The target is the N-terminal MTTase domain of RimO, the ribosomal protein uS12 methylthiotransferase, from Trichormus variabilis.

Target sequence: PTIAISHLGCEKNRIDTEHMLGLLVKAGYGVDTNEELADYVIVNTCSFIESAREESVKTLVELAEANKKIVITGCMAQHFQTQLLEELPEAVAVVGTGDYHKIVNVIERAEQ

Starting nanobody, numbered sequentially along the chain: QVQLVESGGGLVQAGGSLRLSCAASGFISDISLTHWYRQAPGKEREWVAAILSRSGETHYADSVKGRFTISRDNAKNTVYLQMNSLKPEDTAVYYCNVVDFGFGRRGGSYWGQGTQVTVSS

The two are predicted to dock like this:
């Protein structure tokens, strides 16, 4: 399976994005930026400045309209948690900033 | 605009060594991933190794573990693949690929032109 990552997080989230990349590569997933060909899209979100939050919401809406399976991570995921699942049925999981280590398990469960 | 140029390929006898280079021009963020792939004639492209930009964490395909080492020189913006104990089965065109996640949804996946490695018995 192929996973795309859309990094919309702030500078502080860059280390977390690289950590998730390492875990996904170790587990044997193809990881790319090509959302059109990916089976899952991980959206690493930001909620601390208005323009970055707006960009994160716009990205989530666009991916939902394209019927992509979405995993929401980052600051919006941490702040809103499972409420995002209710508002975006295409989101298969929400992974908070303390839970990046679980990203492979989350994807494996969603594949079922 | 990022451009990648591979070099270091050539003809080598089995058991020999080569070091491939992938030199990047342009800016690549620290949330990026560099892969080496290879493709032998008539076969599908095969993943070989990867290195993460910030941590330097490395990963290898089982077929090359213990023989190949991927590394990075940040000052030269260059990733290397040290290939030791080469086998005829390693004969292929080797490609580097950089996937840069630092540009949001307009992140980039960039490929070099490839460099031929031929291992004779």
């Amino acid at each position: 399976p192929t996973i795309a990552i859309s990094h919309l997080g702030c500078e502080k989230n860059r280390i977390d994005t690289e950590h998730m990349l390492g875990l996904l590569v170790k587990a044997g997933y193809g990881v790319d930026t090509n959302e059109e060909l990916a089976d899952y899209v991980i959206v690493n979100t930001c909620s601390f400045i208005e323009s970055a939050r707006e960009e994160s919401v716009k990205t989530l809406v666009e991916l939902a309209e394209a019927n992509k399976k979405i995993v929401i991570t980052g600051c919006m995921a941490q702040h809103f948690q499972t409420q995002l699942l209710e508002e975006l049925p295409e989101a298969v999981a929400v992974v908070g900033t303390g839970d990046y280590h679980k990203i492979v398990n989350v994807i494996e469960r969603a594949e079922q | 605009q990022v451009q990648l140029v591979e070099s270091g390929g050539g003809l080598v006898q089995a058991g020999g060594s080569l070091r491939l280079s992938c030199a990047a021009s342009g800016f690549i963020s620290d949330i990026s991933l560099t892969h080496w792939y290879r493709q032998a004639p008539g076969k599908e492209r095969e993943w070989v190794a990867a290195i993460l930009s910030r941590s330097g964490e490395t990963h290898y395909a089982d077929s090359v573990k213990g023989r190949f080492t991927i590394s990075r020189d940040n000052a030269k913006n260059t990733v290397y693949l040290q290939m030791n104990s080469l086998k005829p089965e390693d004969t292929a065109v080797y490609y580097c690929n950089v996937v840069d996640f630092g540009f949001g949804r307009r992140g980039g996946s960039y490929w070099g032109q490839g460099t031929q490695v031929t291992v004779s018995s």

All structures and changes in binding described here come from computation, not experiment.

## Design 1: R54M, G104I, R105M

Computed binding goes down with R54M, G104I and R105M, and the complex cannot be modelled reliably. In the parent sequence, R54 in CDR2 lies against target I15 and E18, and R105 in CDR3 forms salt bridges with target E35 and E62. Methionine cannot supply those bridges, a possible cost.

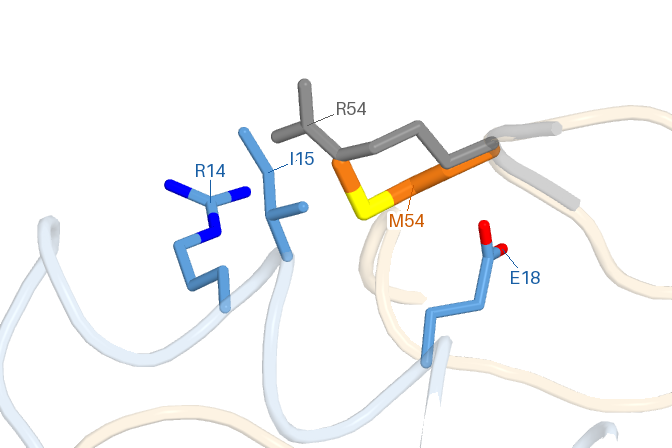
R54M near target R14, I15 and E18, with the old side chain gray, the new one orange and target residues blue. Only one of the repeated predictions is pictured each time, with dashes for its possible hydrogen bonds; the text counts only contacts that most of the models share.

## Design 2: R54V, E57Y, G108L

R54V, E57Y and G108L together score below the parent sequence in predicted binding. Binder E57 and G108 only graze target G22 and T33, respectively, and both become bulkier. The new pose is too uncertain to explain the drop.

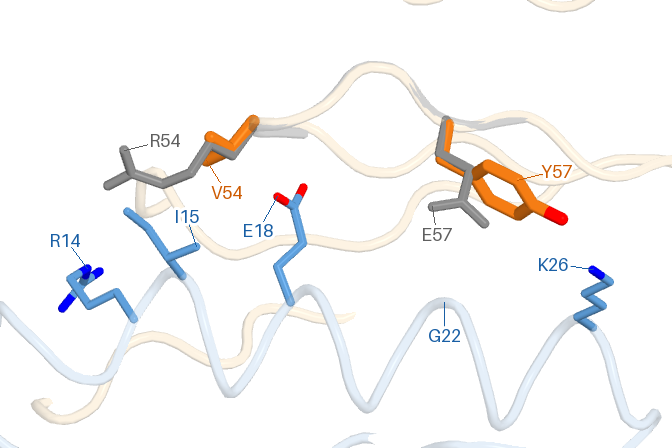
R54V and E57Y, overlaid on the parent pose, with target R14, I15, E18, G22 and K26.

## Design 3: V99Q

With V99Q in CDR3, computed binding goes up. Valine rests against target D32, whereas glutamine hydrogen-bonds to the backbone of target V31. A longer, polar side chain seems to suit the exposed backbone of this loop. Q99 is carried forward.

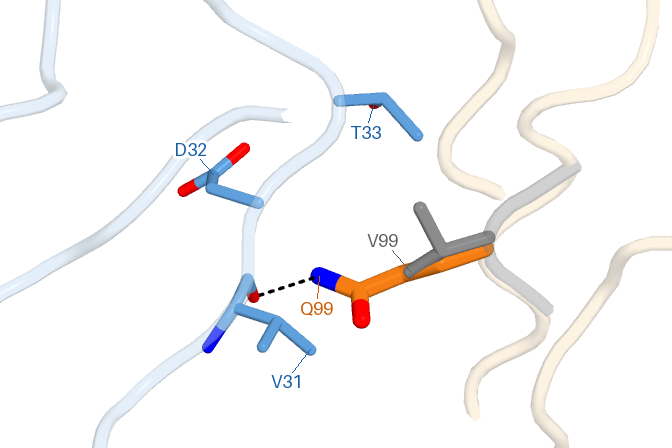
V99Q beside target V31, D32 and T33.

## Design 4: R106N

R106N also raises computed binding. This CDR3 arginine has no lasting contact, while asparagine sits against target E35 and hydrogen-bonds to its backbone. The short amide appears better placed than the long, flexible cation, and N106 joins the parent sequence.

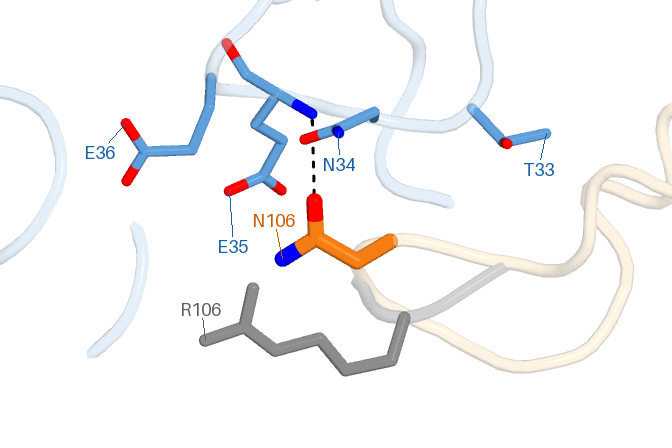
R106N beside target T33, N34, E35 and E36.

## Design 5: I31F

I31F in CDR1 sends computed binding sharply down. Both side chains touch target H7, R14, T17 and E18, so local contacts do not explain the loss. Elsewhere, binder L33 leaves target L21, R54 leaves target I15, and Q99 switches its bonding from target V31 to T33. The ring may displace its neighbours in this setting.

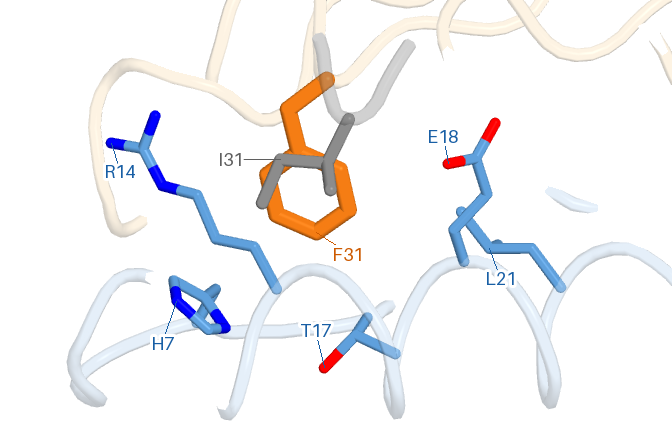
I31F among target H7, R14, T17, E18 and L21.

## Design 6: D30Y, F101Y, G107L

The design carrying D30Y, F101Y and G107L scores below the parent sequence in modelled binding. Y30 still touches target R14 but gives up the aspartate's salt bridge. Y101 loses target V31 and hydrogen-bonds to the backbone of target D32, while the L107 backbone bonds to target T33. The missing charge pair is a plausible cause, though it is not isolated.

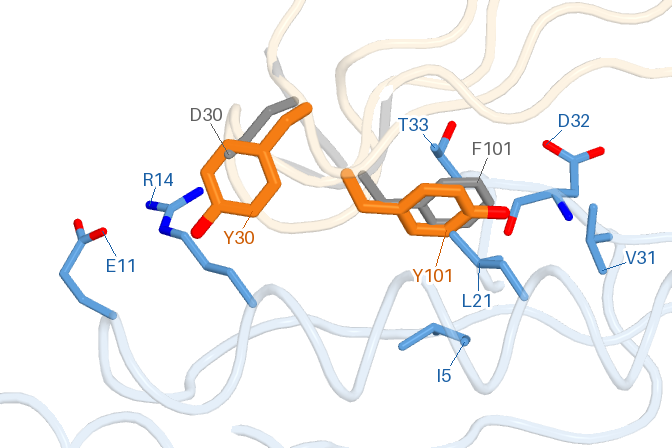
F101Y and D30Y with target I5, E11, R14, L21, V31, D32 and T33.

## Design 7: R54L

R54L leaves computed binding about level. Leucine keeps the arginine's contacts with target I15 and E18, including the backbone hydrogen bond to E18. This suggests that the position uses its hydrocarbon and main chain more than its charge. The parent sequence keeps R54.

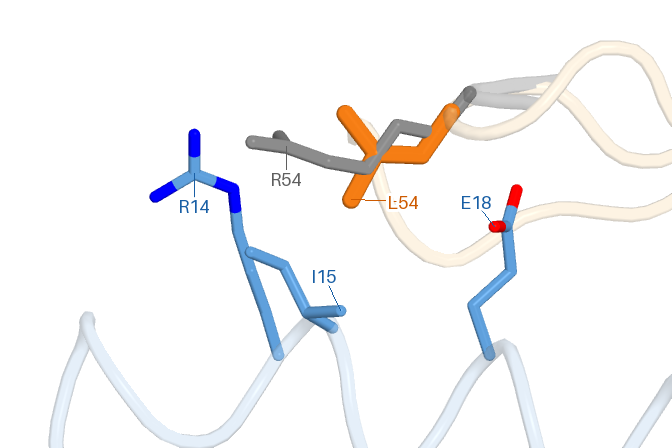
R54L beside target R14, I15 and E18.

## Design 8: D30E, L33Q, L52F

Computed binding falls steeply with D30E, L33Q and L52F, and no dependable pose emerges. In the parent sequence, L33 meets target L21, and L52 lies on the same helix at target E18 and G22. Adding polarity and bulk there could spoil a close fit, as could lengthening the acid paired with target R14.

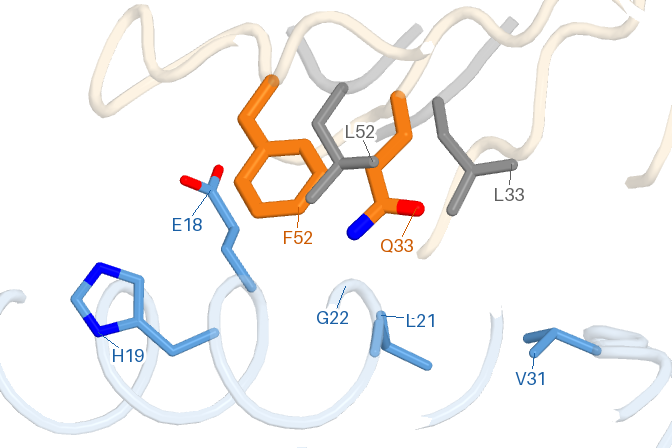
L52F and L33Q with target E18, H19, L21, G22 and V31.

## Design 9: D30G, E57L, N106T

D30G, E57L and N106T put predicted binding far below that of the parent sequence. The binder's placement is uncertain, but glycine removes the charge that pairs with target R14, and threonine replaces the amide bonded to target E35. Either could contribute.

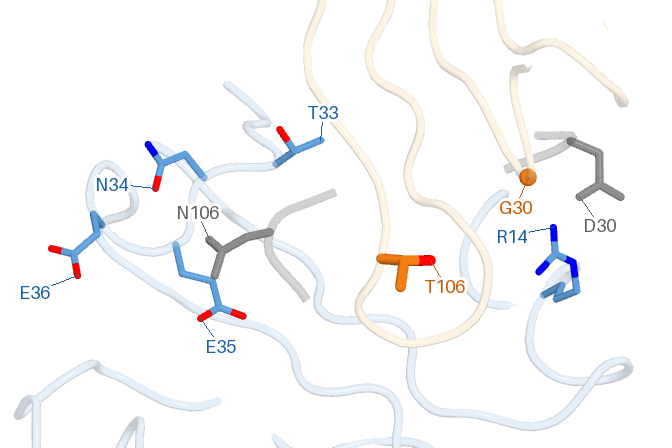
D30G and N106T, overlaid on the parent pose, with target R14, T33, N34, E35 and E36.

## Design 10: S55K, G104W, G107N

With S55K, G104W and G107N, computed binding goes down a long way. Each adds contact: K55 with target E18, W104 with target G9, A52 and E55, and N107 with target T33. Meanwhile, binder I31, L33 and Q99 lose side-chain contact with target T17, L21 and V31, respectively. The added bulk may unseat the centre of the interface.

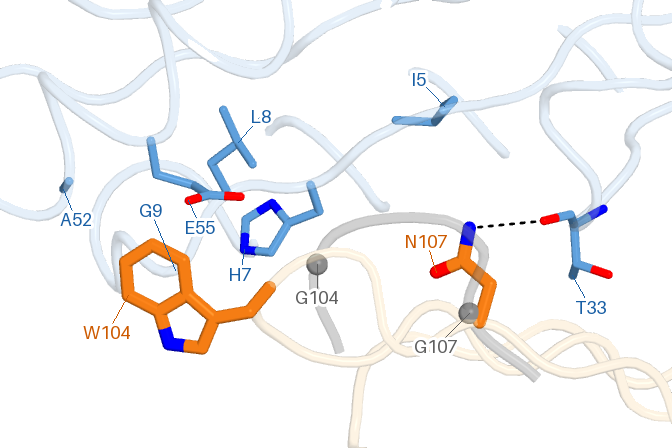
G104W and G107N with target I5, H7, L8, G9, T33, A52 and E55.

## Design 11: F101M

F101M lowers computed binding. The CDR3 phenylalanine spans target I5, L21, V31, D32 and T33, whereas methionine reaches only L21 and T33. Binder Q99 also shifts from target V31 to T33. A broad ring probably fills this partly hydrophobic patch better than a flexible chain.

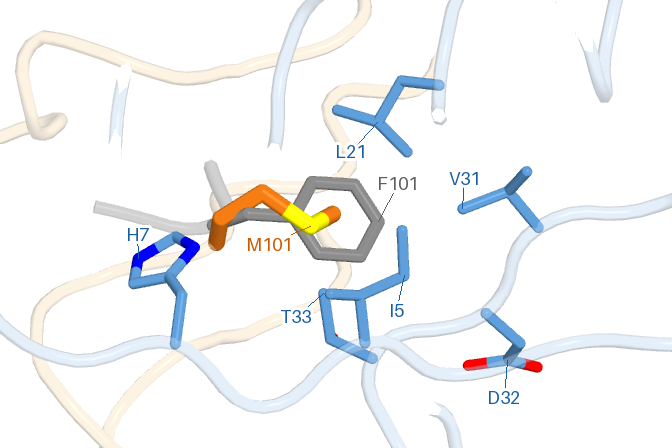
F101M among target I5, H7, L21, V31, D32 and T33.

## Design 12: R105T

R105T scores below the parent sequence in predicted binding. Threonine still touches target E35 but loses target T59 and the salt bridges to E35 and E62. Binder N106 also loosens against target E35. This acidic patch appears to favor a long, positive side chain.

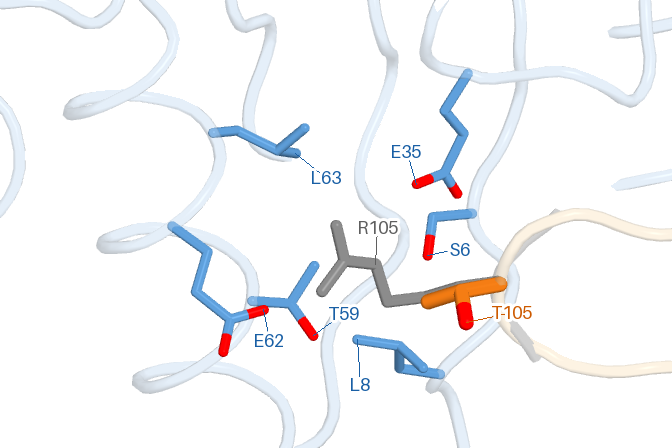
R105T with target S6, L8, E35, T59, E62 and L63.

## Design 13: S29K, S55D, R105L

A large drop in computed binding follows S29K, S55D and R105L. With no trustworthy pose, the causes are tentative. On the parent geometry, K29 would lie near target R14 and D55 near target E18, both like-charge pairings, and L105 could form no salt bridge.

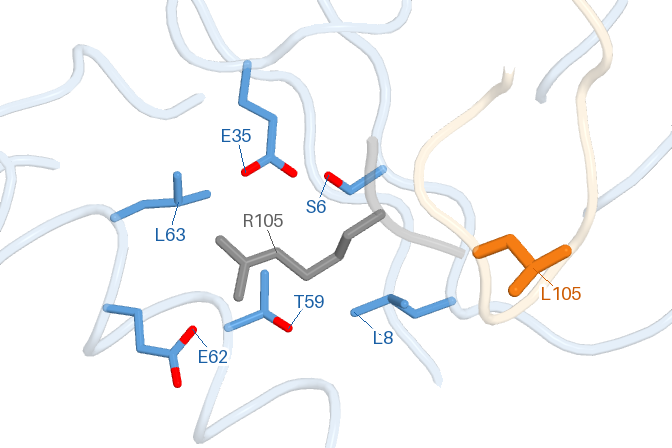
R105L, overlaid on the parent pose, with target S6, L8, E35, T59, E62 and L63.

## Design 14: R54S, G104T, S109G

R54S, G104T and S109G take computed binding far down. S54 keeps the backbone bond to target E18 but no longer covers target I15 and E18, as arginine and leucine do. T104 finds no stable partner, the G109 backbone bonds to target T33, and binder Q99 leaves target V31. Lost helix coverage may account for part of the fall.

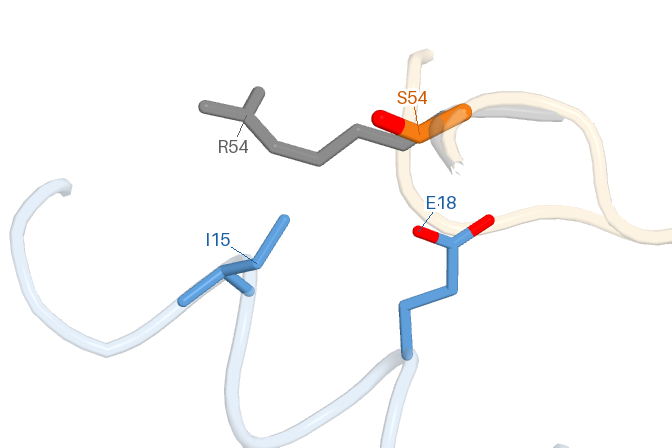
R54S beside target I15 and E18.

## Design 15: I31F, R54L, G108K

Computed binding goes up with I31F, R54L and G108K. F31 touches target H7, R14 and T17, and L54 adds target R14 to the I15 and E18 contacts. K108 only brushes target T33, although neighbouring G107 gains a main-chain hydrogen bond with it.

Alone, I31F is strongly unfavorable and R54L neutral in the predictions, so context matters. Leucine may accommodate the ring better than arginine near target R14, but a role for K108 cannot be excluded. All three replacements are carried forward.

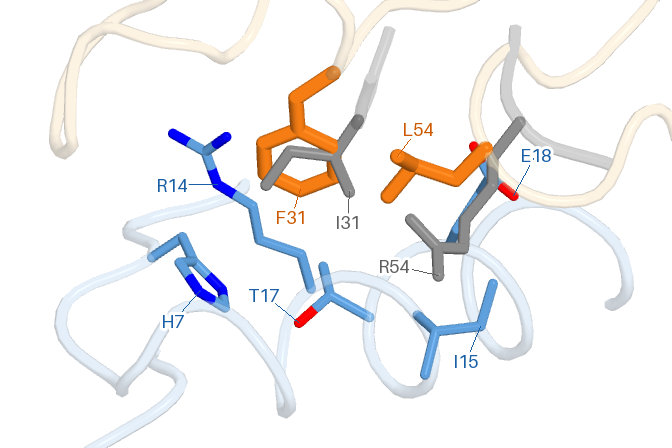
I31F and R54L with target H7, R14, I15, T17 and E18.

## Design 16: E57S, F101Y, G104R

The combination of E57S, F101Y and G104R scores above the parent sequence in modelled binding. G104 makes a main-chain bond with target H7. R104 instead lies along target L8, hydrogen-bonds to the backbone of L8 and G9, and forms a salt bridge with target E55. Y101 keeps target L21 and T33 but loses V31, and S57 has no persistent contact. The arginine is the likeliest contributor, though it is not tested alone. All three enter the parent sequence.

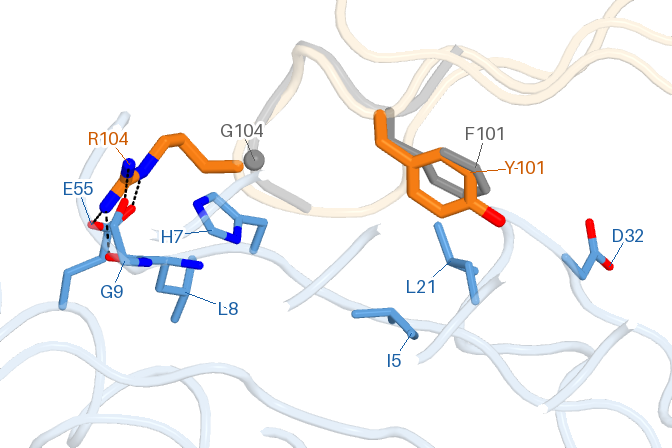
F101Y and G104R with target I5, H7, L8, G9, L21, D32 and E55.

## Design 17: S53A

Computed binding is essentially unchanged by S53A. Both CDR2 residues hydrogen-bond to target E18 through their backbone, so the hydroxyl seems dispensable. S53 stays.

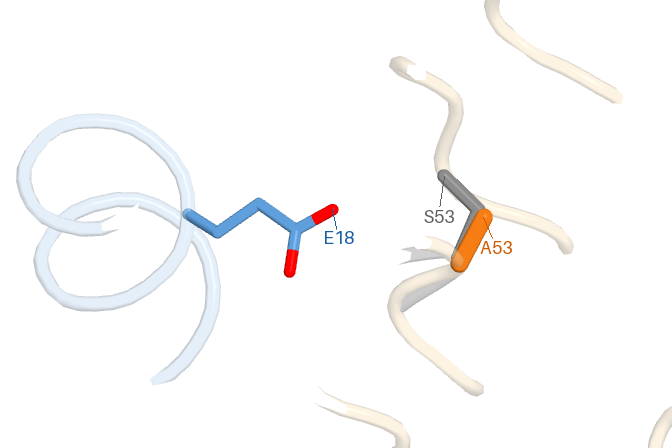
S53A beside target E18.

## The resulting design

Design 16 is the best overall, with a confidently modelled interface and predicted binding far above the start. It carries I31F, R54L, E57S, V99Q, F101Y, G104R, R106N and G108K.

Final sequence: QVQLVESGGGLVQAGGSLRLSCAASGFISDFSLTHWYRQAPGKEREWVAAILSLSGSTHYADSVKGRFTISRDNAKNTVYLQMNSLKPEDTAVYYCNVQDYGFRRNGKSYWGQGTQVTVSS

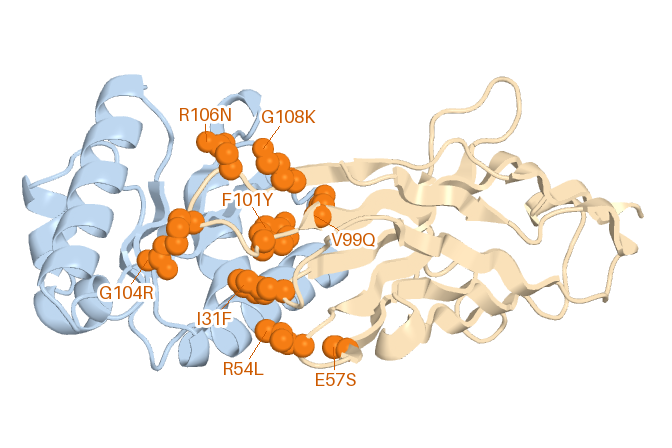
The final complex, with the target pale blue, the binder pale orange and side chains that differ from the start as orange spheres.

Along the target helix from R14 to V25, the predictions favor nonpolar cover from binder F31, L33, L52, L54 and framework W47. Binder D30 pairs with target R14, and the backbone of binder residues 53 to 55 holds target E18. F31 is favored only in combination, here with L54 and K108.

In CDR3, they favor an aromatic ring at 101 against target L21 and T33, and amides at 99 and 106 that bond to the backbone of target V31 and E35. Arginine suits 105, between target E35 and E62, and probably 104, facing target E55.

Predicted binding suffers with methionine at 101 or threonine at 105. Evidence from combined replacements also argues, less firmly, against losing D30, shrinking 54, adding polarity at 33 or bulk at 52, and placing a charge at 55 or tryptophan at 104.